# Point mutations in a nanobody designed against a STAS/SEC14 domain-containing protein

The target is a STAS/SEC14 domain-containing protein from Rhodobacterales.

Target sequence: MLKSASIEQTPTTRPDVFAFRIHGQVTQPDMEALGAYMNEVFDRFDKVSMLLIFDGYEGSETGASSGWESIKSRVRSPAKLDRYAHLGASKATERMVGALGAMLPVEAKGFDRADEDAAWAFVGARPA

Starting nanobody (both chains numbered sequentially, with no antibody scheme): EVQLVESGGGLVQAGGSLRLSCVASGITLSNHLLAWYRQPPGNERDWVATIVDGRTFYADSVKGRFTVSRDNAKNTLYLQMNSLEPEDTATYYCWDGYKFIWGQGTLVTVSS

This is the structural model for those sequences.
Amino acid sequence: MLKSASIEQTPTTRPDVFAFRIHGQVTQPDMEALGAYMNEVFDRFDKVSMLLIFDGYEGSETGASSGWESIKSRVRSPAKLDRYAHLGASKATERMVGALGAMLPVEAKGFDRADEDAAWAFVGARPA
Amino acid sequence: EVQLVESGGGLVQAGGSLRLSCVASGITLSNHLLAWYRQPPGNERDWVATIVDGRTFYADSVKGRFTVSRDNAKNTLYLQMNSLEPEDTATYYCWDGYKFIWGQGTLVTVSS
């Protein structure tokens, strides 16, 4: 289970669906932790889905995305991501969503906070 | 050493039943998120069922036919498979979400 200062995993009903709650100011160590964790995931599953839940997100420090990029050589297949979604994102989150999406070969589908059930249905799981 | 070992696979005719077992050694399975997956020949590994905190969840294709359960005293995860169809032919794997490990798999073949 991933837990860092600003990124915390929410367990799901399917082991191949990964949900992360994102809050506060996201730092380079946060992104490094997420990237290292997802590299372990990609080693164990043929295809996964991801849901990013923005809840109290306050922005990202300059250079935070480079933490994710520093491990992208371990992302082995552009087709390993099935469904990718974000929940509760705003215009302020676009840079973080864009940085993650630039390293993943699948466009994220956005959901407003009122549509949480739809976001979970889209990734094919529920909170466990 | 931590290991998950599946057993109970075999050849069965359509409409039949099998019970798969996944026995853990080196860890205790209680309170873990546990799951069954299956890999049909030539295909990717597909989710079948999850058990966590006494709750169970199933893929639509097996709902009503398969039951996942856990026996903490035997440190064993089970999959009861009823009303088997040829499309259920696959290697079945167990997964422990706490240790992030797969078992080695057990083959189920359902003949017409």

Nothing was tested in the laboratory: all structures and effects on binding are model predictions.

## 1. T50R

The T50R mutant, altered in CDR2, is predicted to bind far worse than the starting design. Binder Thr50 packs against target Thr13 and hydrogen-bonds to its backbone. With arginine, the model cannot place the nanobody reliably, perhaps because the long, charged side chain does not fit so close to the target loop. The starting design remains the running best.

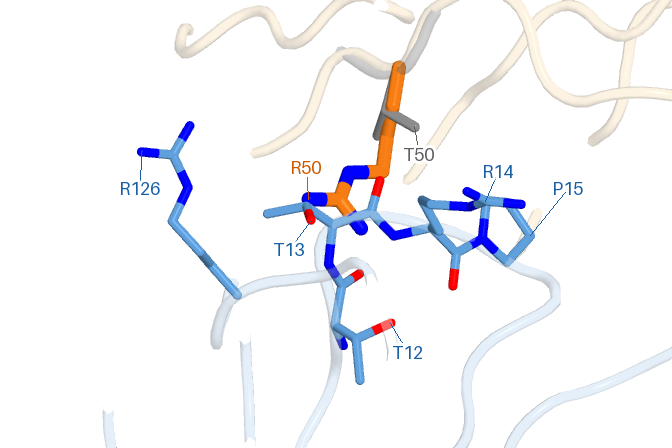
T50R overlaid on the earlier design's pose near target Thr13, Arg14 and Pro15, with the old side chain gray, the new one orange and target residues blue. Throughout, dashed lines are the polar contacts of just the one model drawn; the text counts only contacts that most of the models share.

## 2. F100P

With F100P in CDR3, predicted affinity falls. Binder Phe100 lies against target Phe18, Glu40, Val41 and Arg44, and its backbone hydrogen-bonds to Arg44. Proline keeps only the packing on Arg44, probably because it is short and constrains the backbone. A new backbone hydrogen bond from binder Arg45 to target Asp46 is offset by binder Tyr37 leaving target Phe45 and binder Trp95 leaving target Arg44. The mutation is dropped.

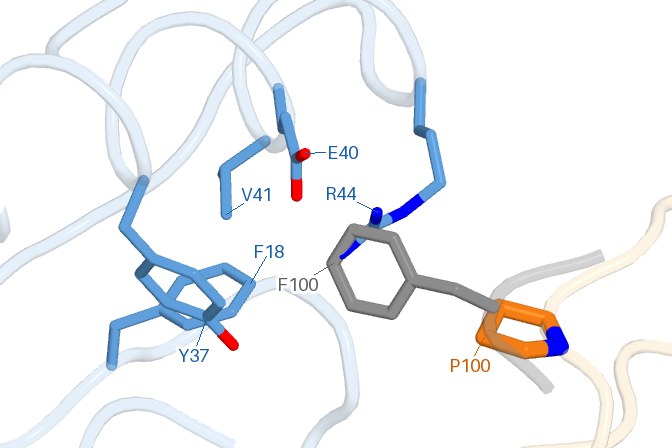
F100P with target Phe18, Glu40, Val41 and Arg44.

## 3. A35Y

A35Y, in CDR1, is expected to give a much weaker binder. The methyl group of binder Ala35 rests on target Pro15, whereas the tyrosine mutant has no dependable docked structure. An aromatic ring likely takes up the space that the proline needs, and alanine is retained.

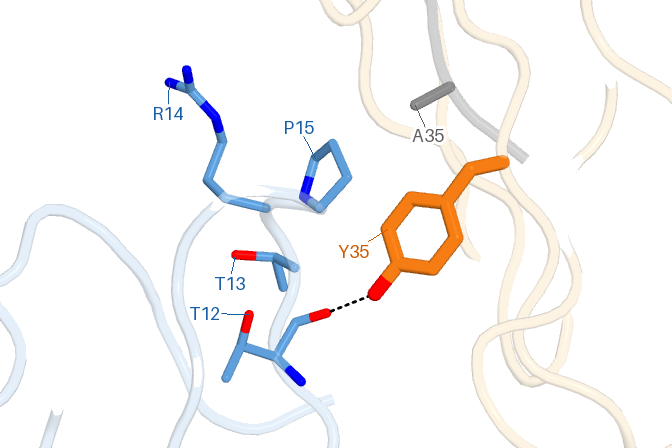
A35Y beside the target loop from Thr12 to Pro15.

## 4. W95G

Predicted binding is greatly reduced by W95G in CDR3. Binder Trp95 bridges target Pro15, Arg44 and Phe45, spanning two separate stretches of the chain. Glycine removes this broad, largely nonpolar surface and presumably leaves a cavity. No convincing complex emerges, and tryptophan stays.

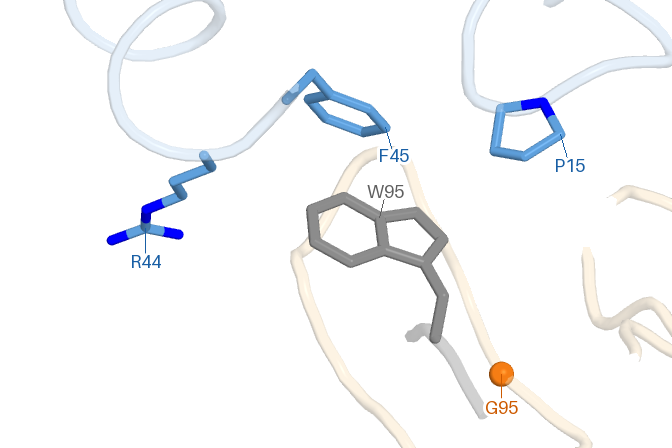
W95G with target Pro15, Arg44 and Phe45.

## 5. F57H

For F57H in CDR2, predicted affinity decreases sharply. Binder Phe57 packs against target Thr13 and Arg126, while the histidine mutant's position on the target is uncertain. The smaller, more polar ring may cover these residues less well. The running best is unchanged.

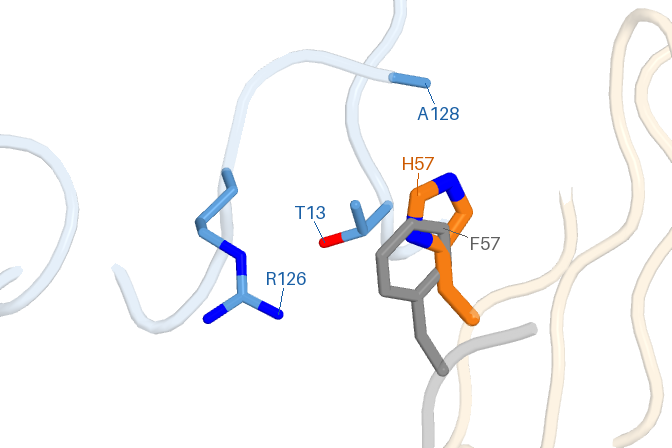
F57H with target Thr13, Arg126 and Ala128.

## 6. L33R

The CDR1 mutant L33R is predicted to bind much worse. Binder Leu33 gives target Pro15 a nonpolar neighbor. Arginine would put a charge beside that ring and near target Arg14, which may be why the model finds no credible pose. Leucine is kept.

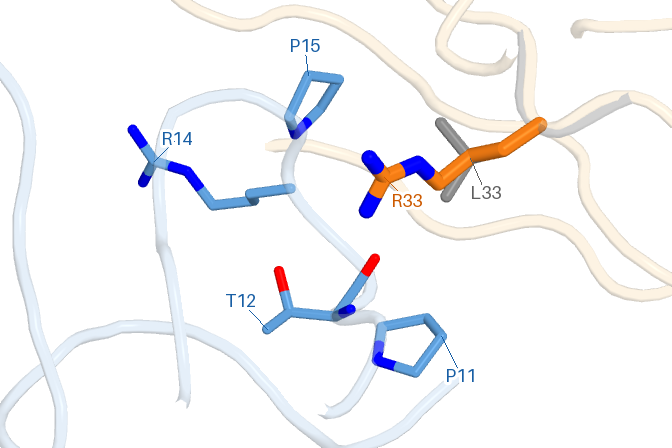
L33R superimposed on the earlier design's pose, near target Pro11, Arg14 and Pro15.

## 7. R55M

R55M, in CDR2, causes a large fall in predicted affinity and is discarded. Binder Arg55 only grazes Pro127 and Ala128 at the target's C-terminus, yet the methionine mutant cannot be docked with confidence. Such light contact does not explain the result, although the loss of positive charge may matter.

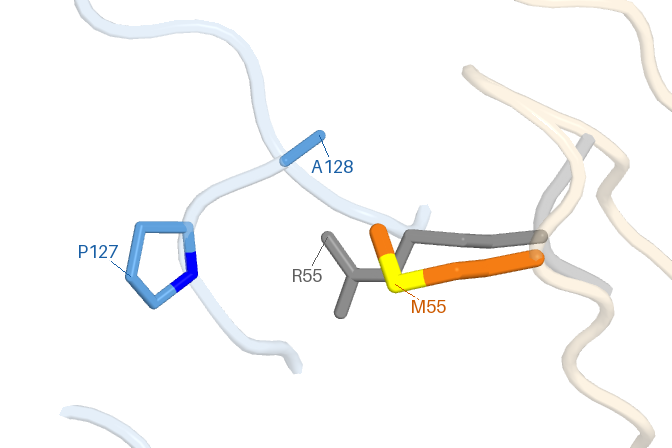
R55M with target Pro127 and Ala128.

## 8. F57L

The F57L mutant is expected to be a far weaker binder, so Phe57 stays. Leucine preserves the hydrophobicity of the CDR2 residue that covers target Thr13 and Arg126, but it yields no reliable complex. Together with histidine, this suggests that the site needs a ring as broad as phenylalanine's.

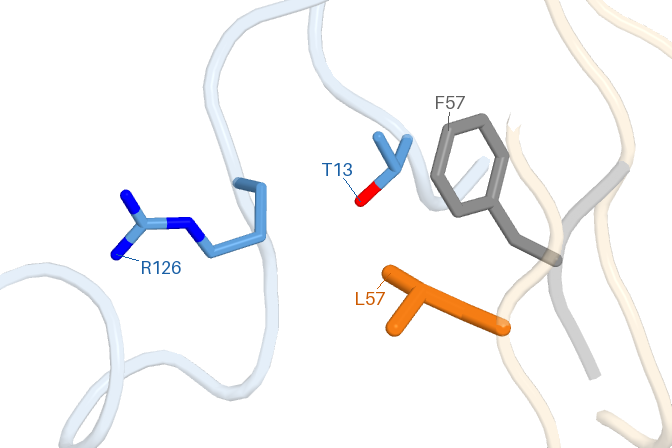
F57L with target Thr13 and Arg126.

## 9. F100L

With F100L, predicted affinity increases, and this mutant becomes the running best. Binder Leu100 retains the backbone hydrogen bond to target Arg44 and the contact with Glu40. It gives up packing on target Phe18, Val41 and Arg44 and reaches target Tyr37 instead.

Elsewhere, binder Tyr98 gains target Met1, while binder Tyr37 and Phe57 stop packing on target Asp16 and Arg126, respectively. The gain may therefore reflect a better fit of the branched side chain, and of CDR3 as a whole, against the target helix.

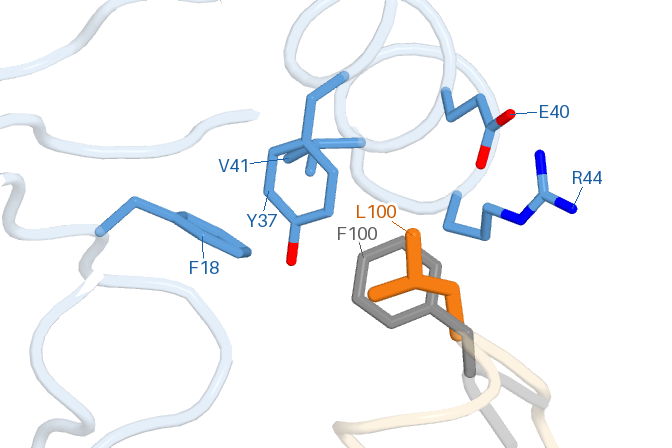
F100L with target Phe18, Tyr37, Glu40, Val41 and Arg44.

## 10. G54D

Predicted binding is essentially unchanged by G54D in CDR2. Neither glycine nor aspartate makes lasting contact with the target, so the added charge probably faces solvent. Binder Leu33 picks up target Pro11 without evident benefit, and the mutation is not carried forward.

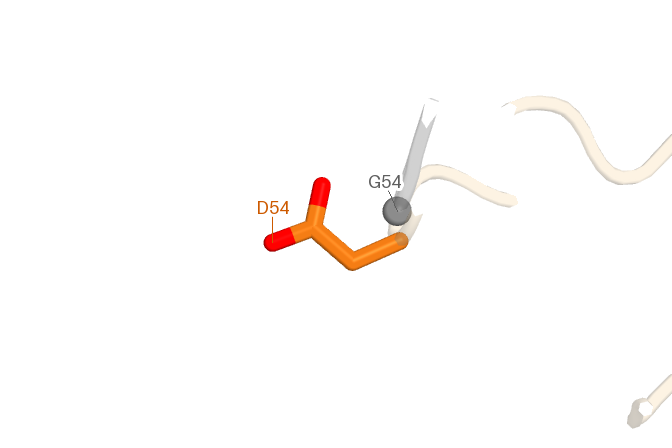
G54D, with no target residue near enough to be drawn.

## 11. T50I

T50I is predicted to bind far worse than the running best and is set aside. Binder Ile50 packs against target Thr13 and Pro15 but cannot make threonine's hydrogen bond to the Thr13 backbone. Binder Trp95 also loses target Pro15. Nonpolar contact appears to be a poor substitute for a partner to that backbone group.

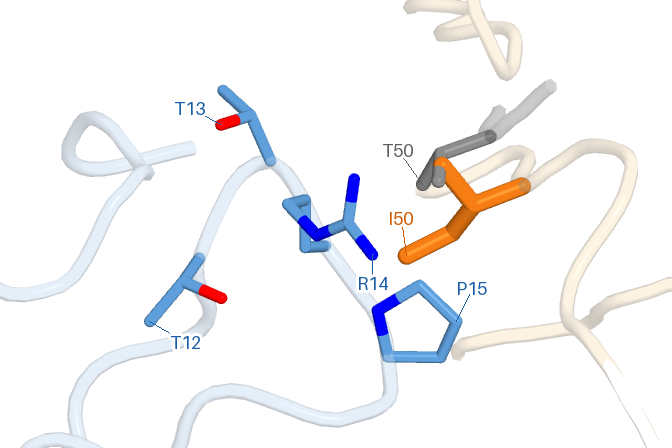
T50I against target Thr12, Thr13, Arg14 and Pro15.

## 12. F57Y

With F57Y, predicted affinity stays about level. Binder Tyr57 rests on target Thr13 just as phenylalanine does, and its hydroxyl finds no new partner. This supports the idea that the six-membered aromatic ring is what counts. The running best keeps Phe57.

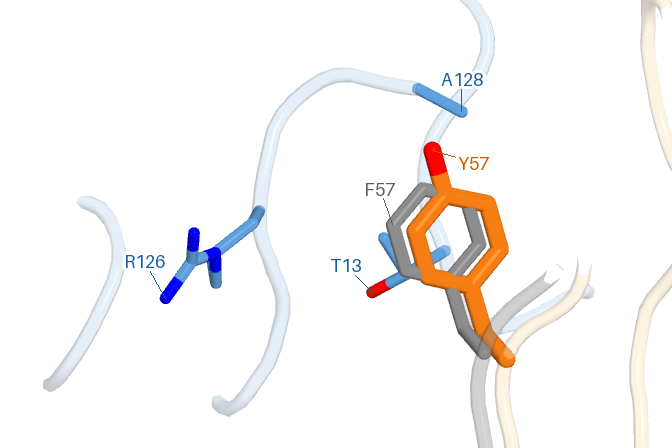
F57Y with target Thr13, Arg126 and Ala128.

## 13. G97V

Predicted affinity falls steeply with G97V in CDR3. Binder Gly97 only brushes target Met1 and Tyr37, and the valine mutant has no well-defined binding position. The contacts offer little explanation, but valine may crowd the interface or disfavor a loop shape open to glycine. Glycine is retained.

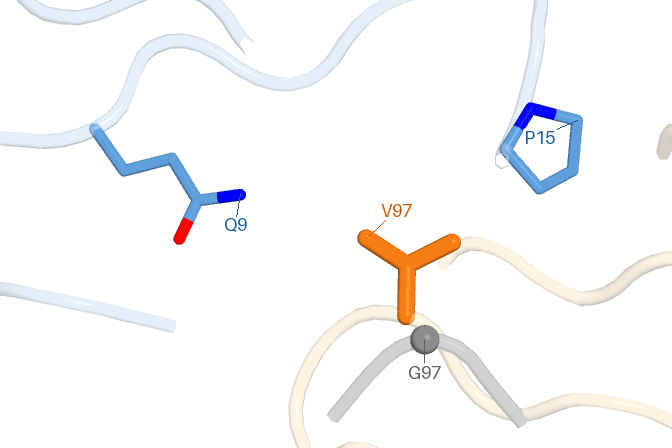
G97V with target Gln9 and Pro15.

## 14. T50V

The T50V mutant is expected to be a much weaker binder and is dropped. Valine is nearly the same shape as threonine but lacks the hydroxyl that bonds to the backbone of target Thr13. The model no longer settles on a complex, which points to that hydrogen bond as the key contribution of binder position 50.

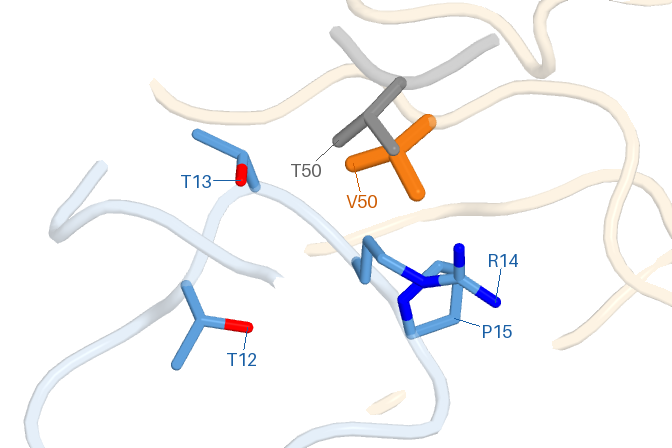
T50V beside target residues Thr12 to Pro15.

## 15. L100Y

L100Y greatly reduces predicted binding. Binder Leu100 sits against target Tyr37 and Glu40, with its backbone bonded to Arg44, whereas tyrosine leaves the pose uncertain. Since phenylalanine is accommodated here, the added hydroxyl is the likely problem, through either its length or its polarity. Leucine remains.

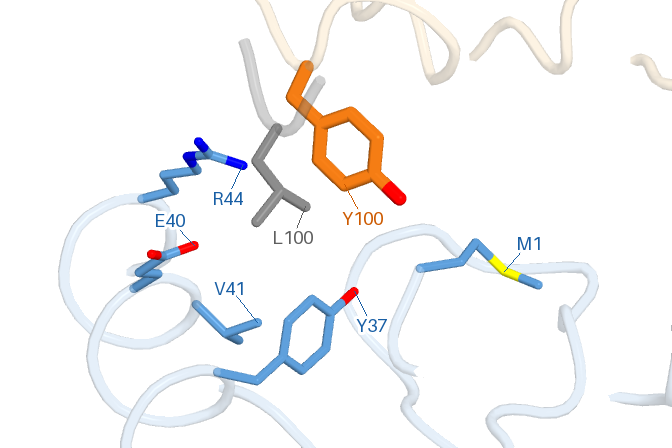
L100Y with target Tyr37, Glu40, Val41 and Arg44.

## 16. T50N

The T50N mutant is predicted to bind better, making T50N/F100L the running best. Binder Asn50 keeps the hydrogen bond to the backbone of target Thr13 and adds packing on Pro15. Its compact amide seems to supply both the polar partner that isoleucine and valine lack and a closer fit to the loop.

Binder Leu33 and Val52 also gain contacts with target Arg14 and Thr13, respectively. The improvement comes despite binder Trp95 losing target Pro15 and binder Glu44 approaching the similarly charged target Asp46.

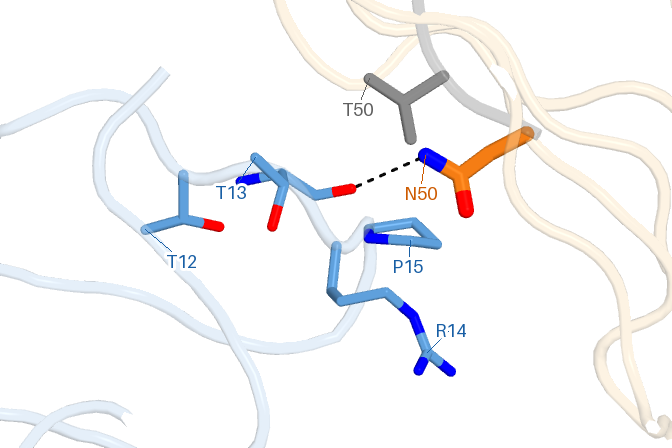
T50N with target Thr12, Thr13, Arg14 and Pro15.

## 17. Y98D

With Y98D in CDR3, predicted affinity decreases greatly. Binder Tyr98 packs against target Met1, which aspartate scarcely reaches, and binder Leu33 loses target Arg14. A short, charged side chain is probably a poor match for the nonpolar methionine. Tyrosine is kept.

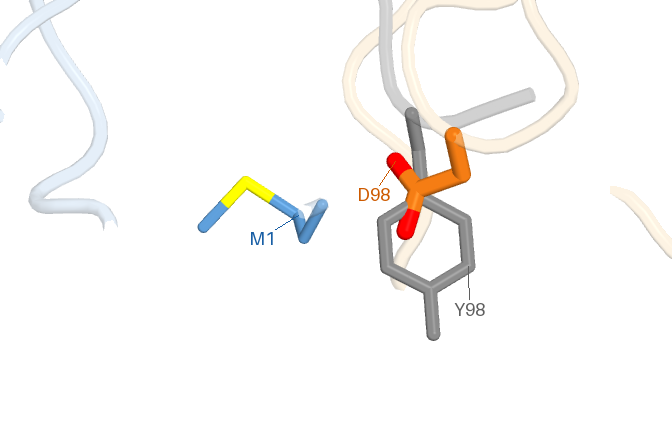
Y98D with target Met1.

## 18. R55K

R55K leaves predicted binding about the same and is not adopted. Binder Arg55 skims target Thr13, Pro127 and Ala128, while lysine makes no consistent contact. The contrast with methionine, tried in the starting design, suggests that positive charge or polarity matters more here than direct packing.

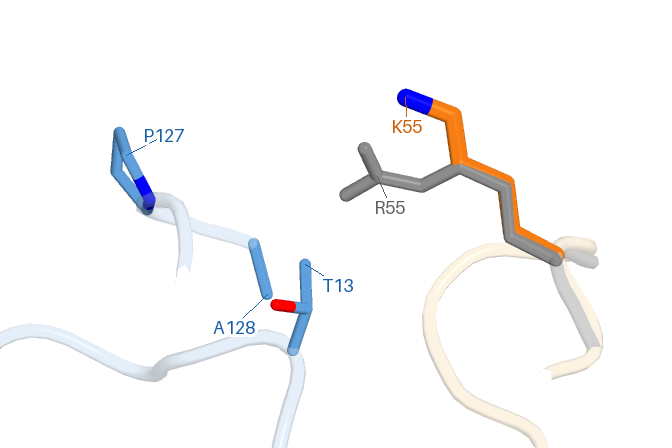
R55K with target Thr13, Pro127 and Ala128.

## 19. L100Q

The L100Q mutant is predicted to bind far worse, so the running best stands. In that design, binder Leu100 packs against target Tyr37 and Val41 and keeps its backbone bond to Arg44. Glutamine is of similar size but gives no trustworthy complex, probably because its amide is ill suited to this nonpolar patch.

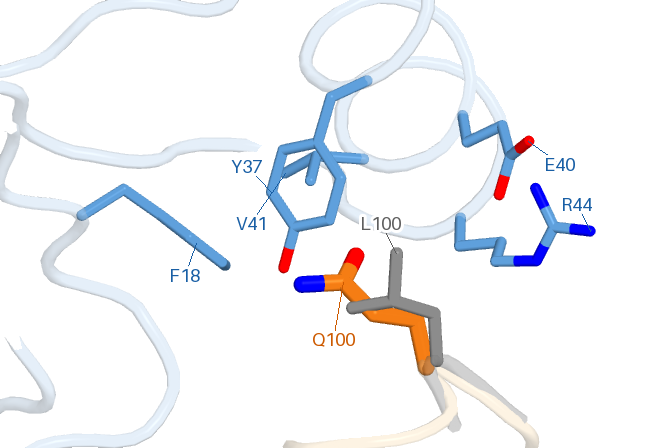
L100Q laid onto the earlier design's pose, with target Phe18, Tyr37, Glu40, Val41 and Arg44.

## The best design and what the predictions favor

The best design overall is T50N/F100L. It is predicted to bind far better than the starting nanobody, with moderate confidence in the modelled interface.

Final sequence: EVQLVESGGGLVQAGGSLRLSCVASGITLSNHLLAWYRQPPGNERDWVANIVDGRTFYADSVKGRFTVSRDNAKNTLYLQMNSLEPEDTATYYCWDGYKLIWGQGTLVTVSS

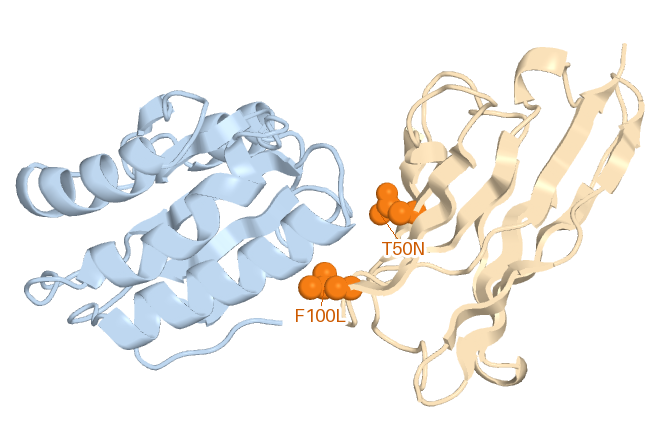
The whole final complex, with the target pale blue, the binder pale orange and the side chains that differ from the start as orange spheres.

The predictions favor a binder that holds two regions of the target. At the loop from Thr13 to Pro15, binder position 50 needs a compact polar side chain that hydrogen-bonds to the Thr13 backbone, with asparagine preferred over threonine. Around it, the model favors nonpolar Leu33, small Ala35 and phenylalanine or tyrosine at 57. Binder Tyr37, Trp47 and Val52 also pack here but were not varied.

At the target helix bearing Tyr37, Val41 and Arg44, and the adjoining Phe45, the predictions favor leucine at binder position 100 and the large ring of Trp95. Binder Trp102, also unvaried, packs on target Phe45 and bonds to the Arg44 backbone. At the edges, binder Tyr98 covers target Met1, position 55 accepts arginine or lysine, and position 54 tolerates aspartate.

The changes to avoid in the binder are arginine or a purely nonpolar residue at 50, bulk at 35 or 97, arginine at 33, methionine at 55, histidine or leucine at 57, glycine at 95, aspartate at 98, and proline or a polar-tipped side chain at 100.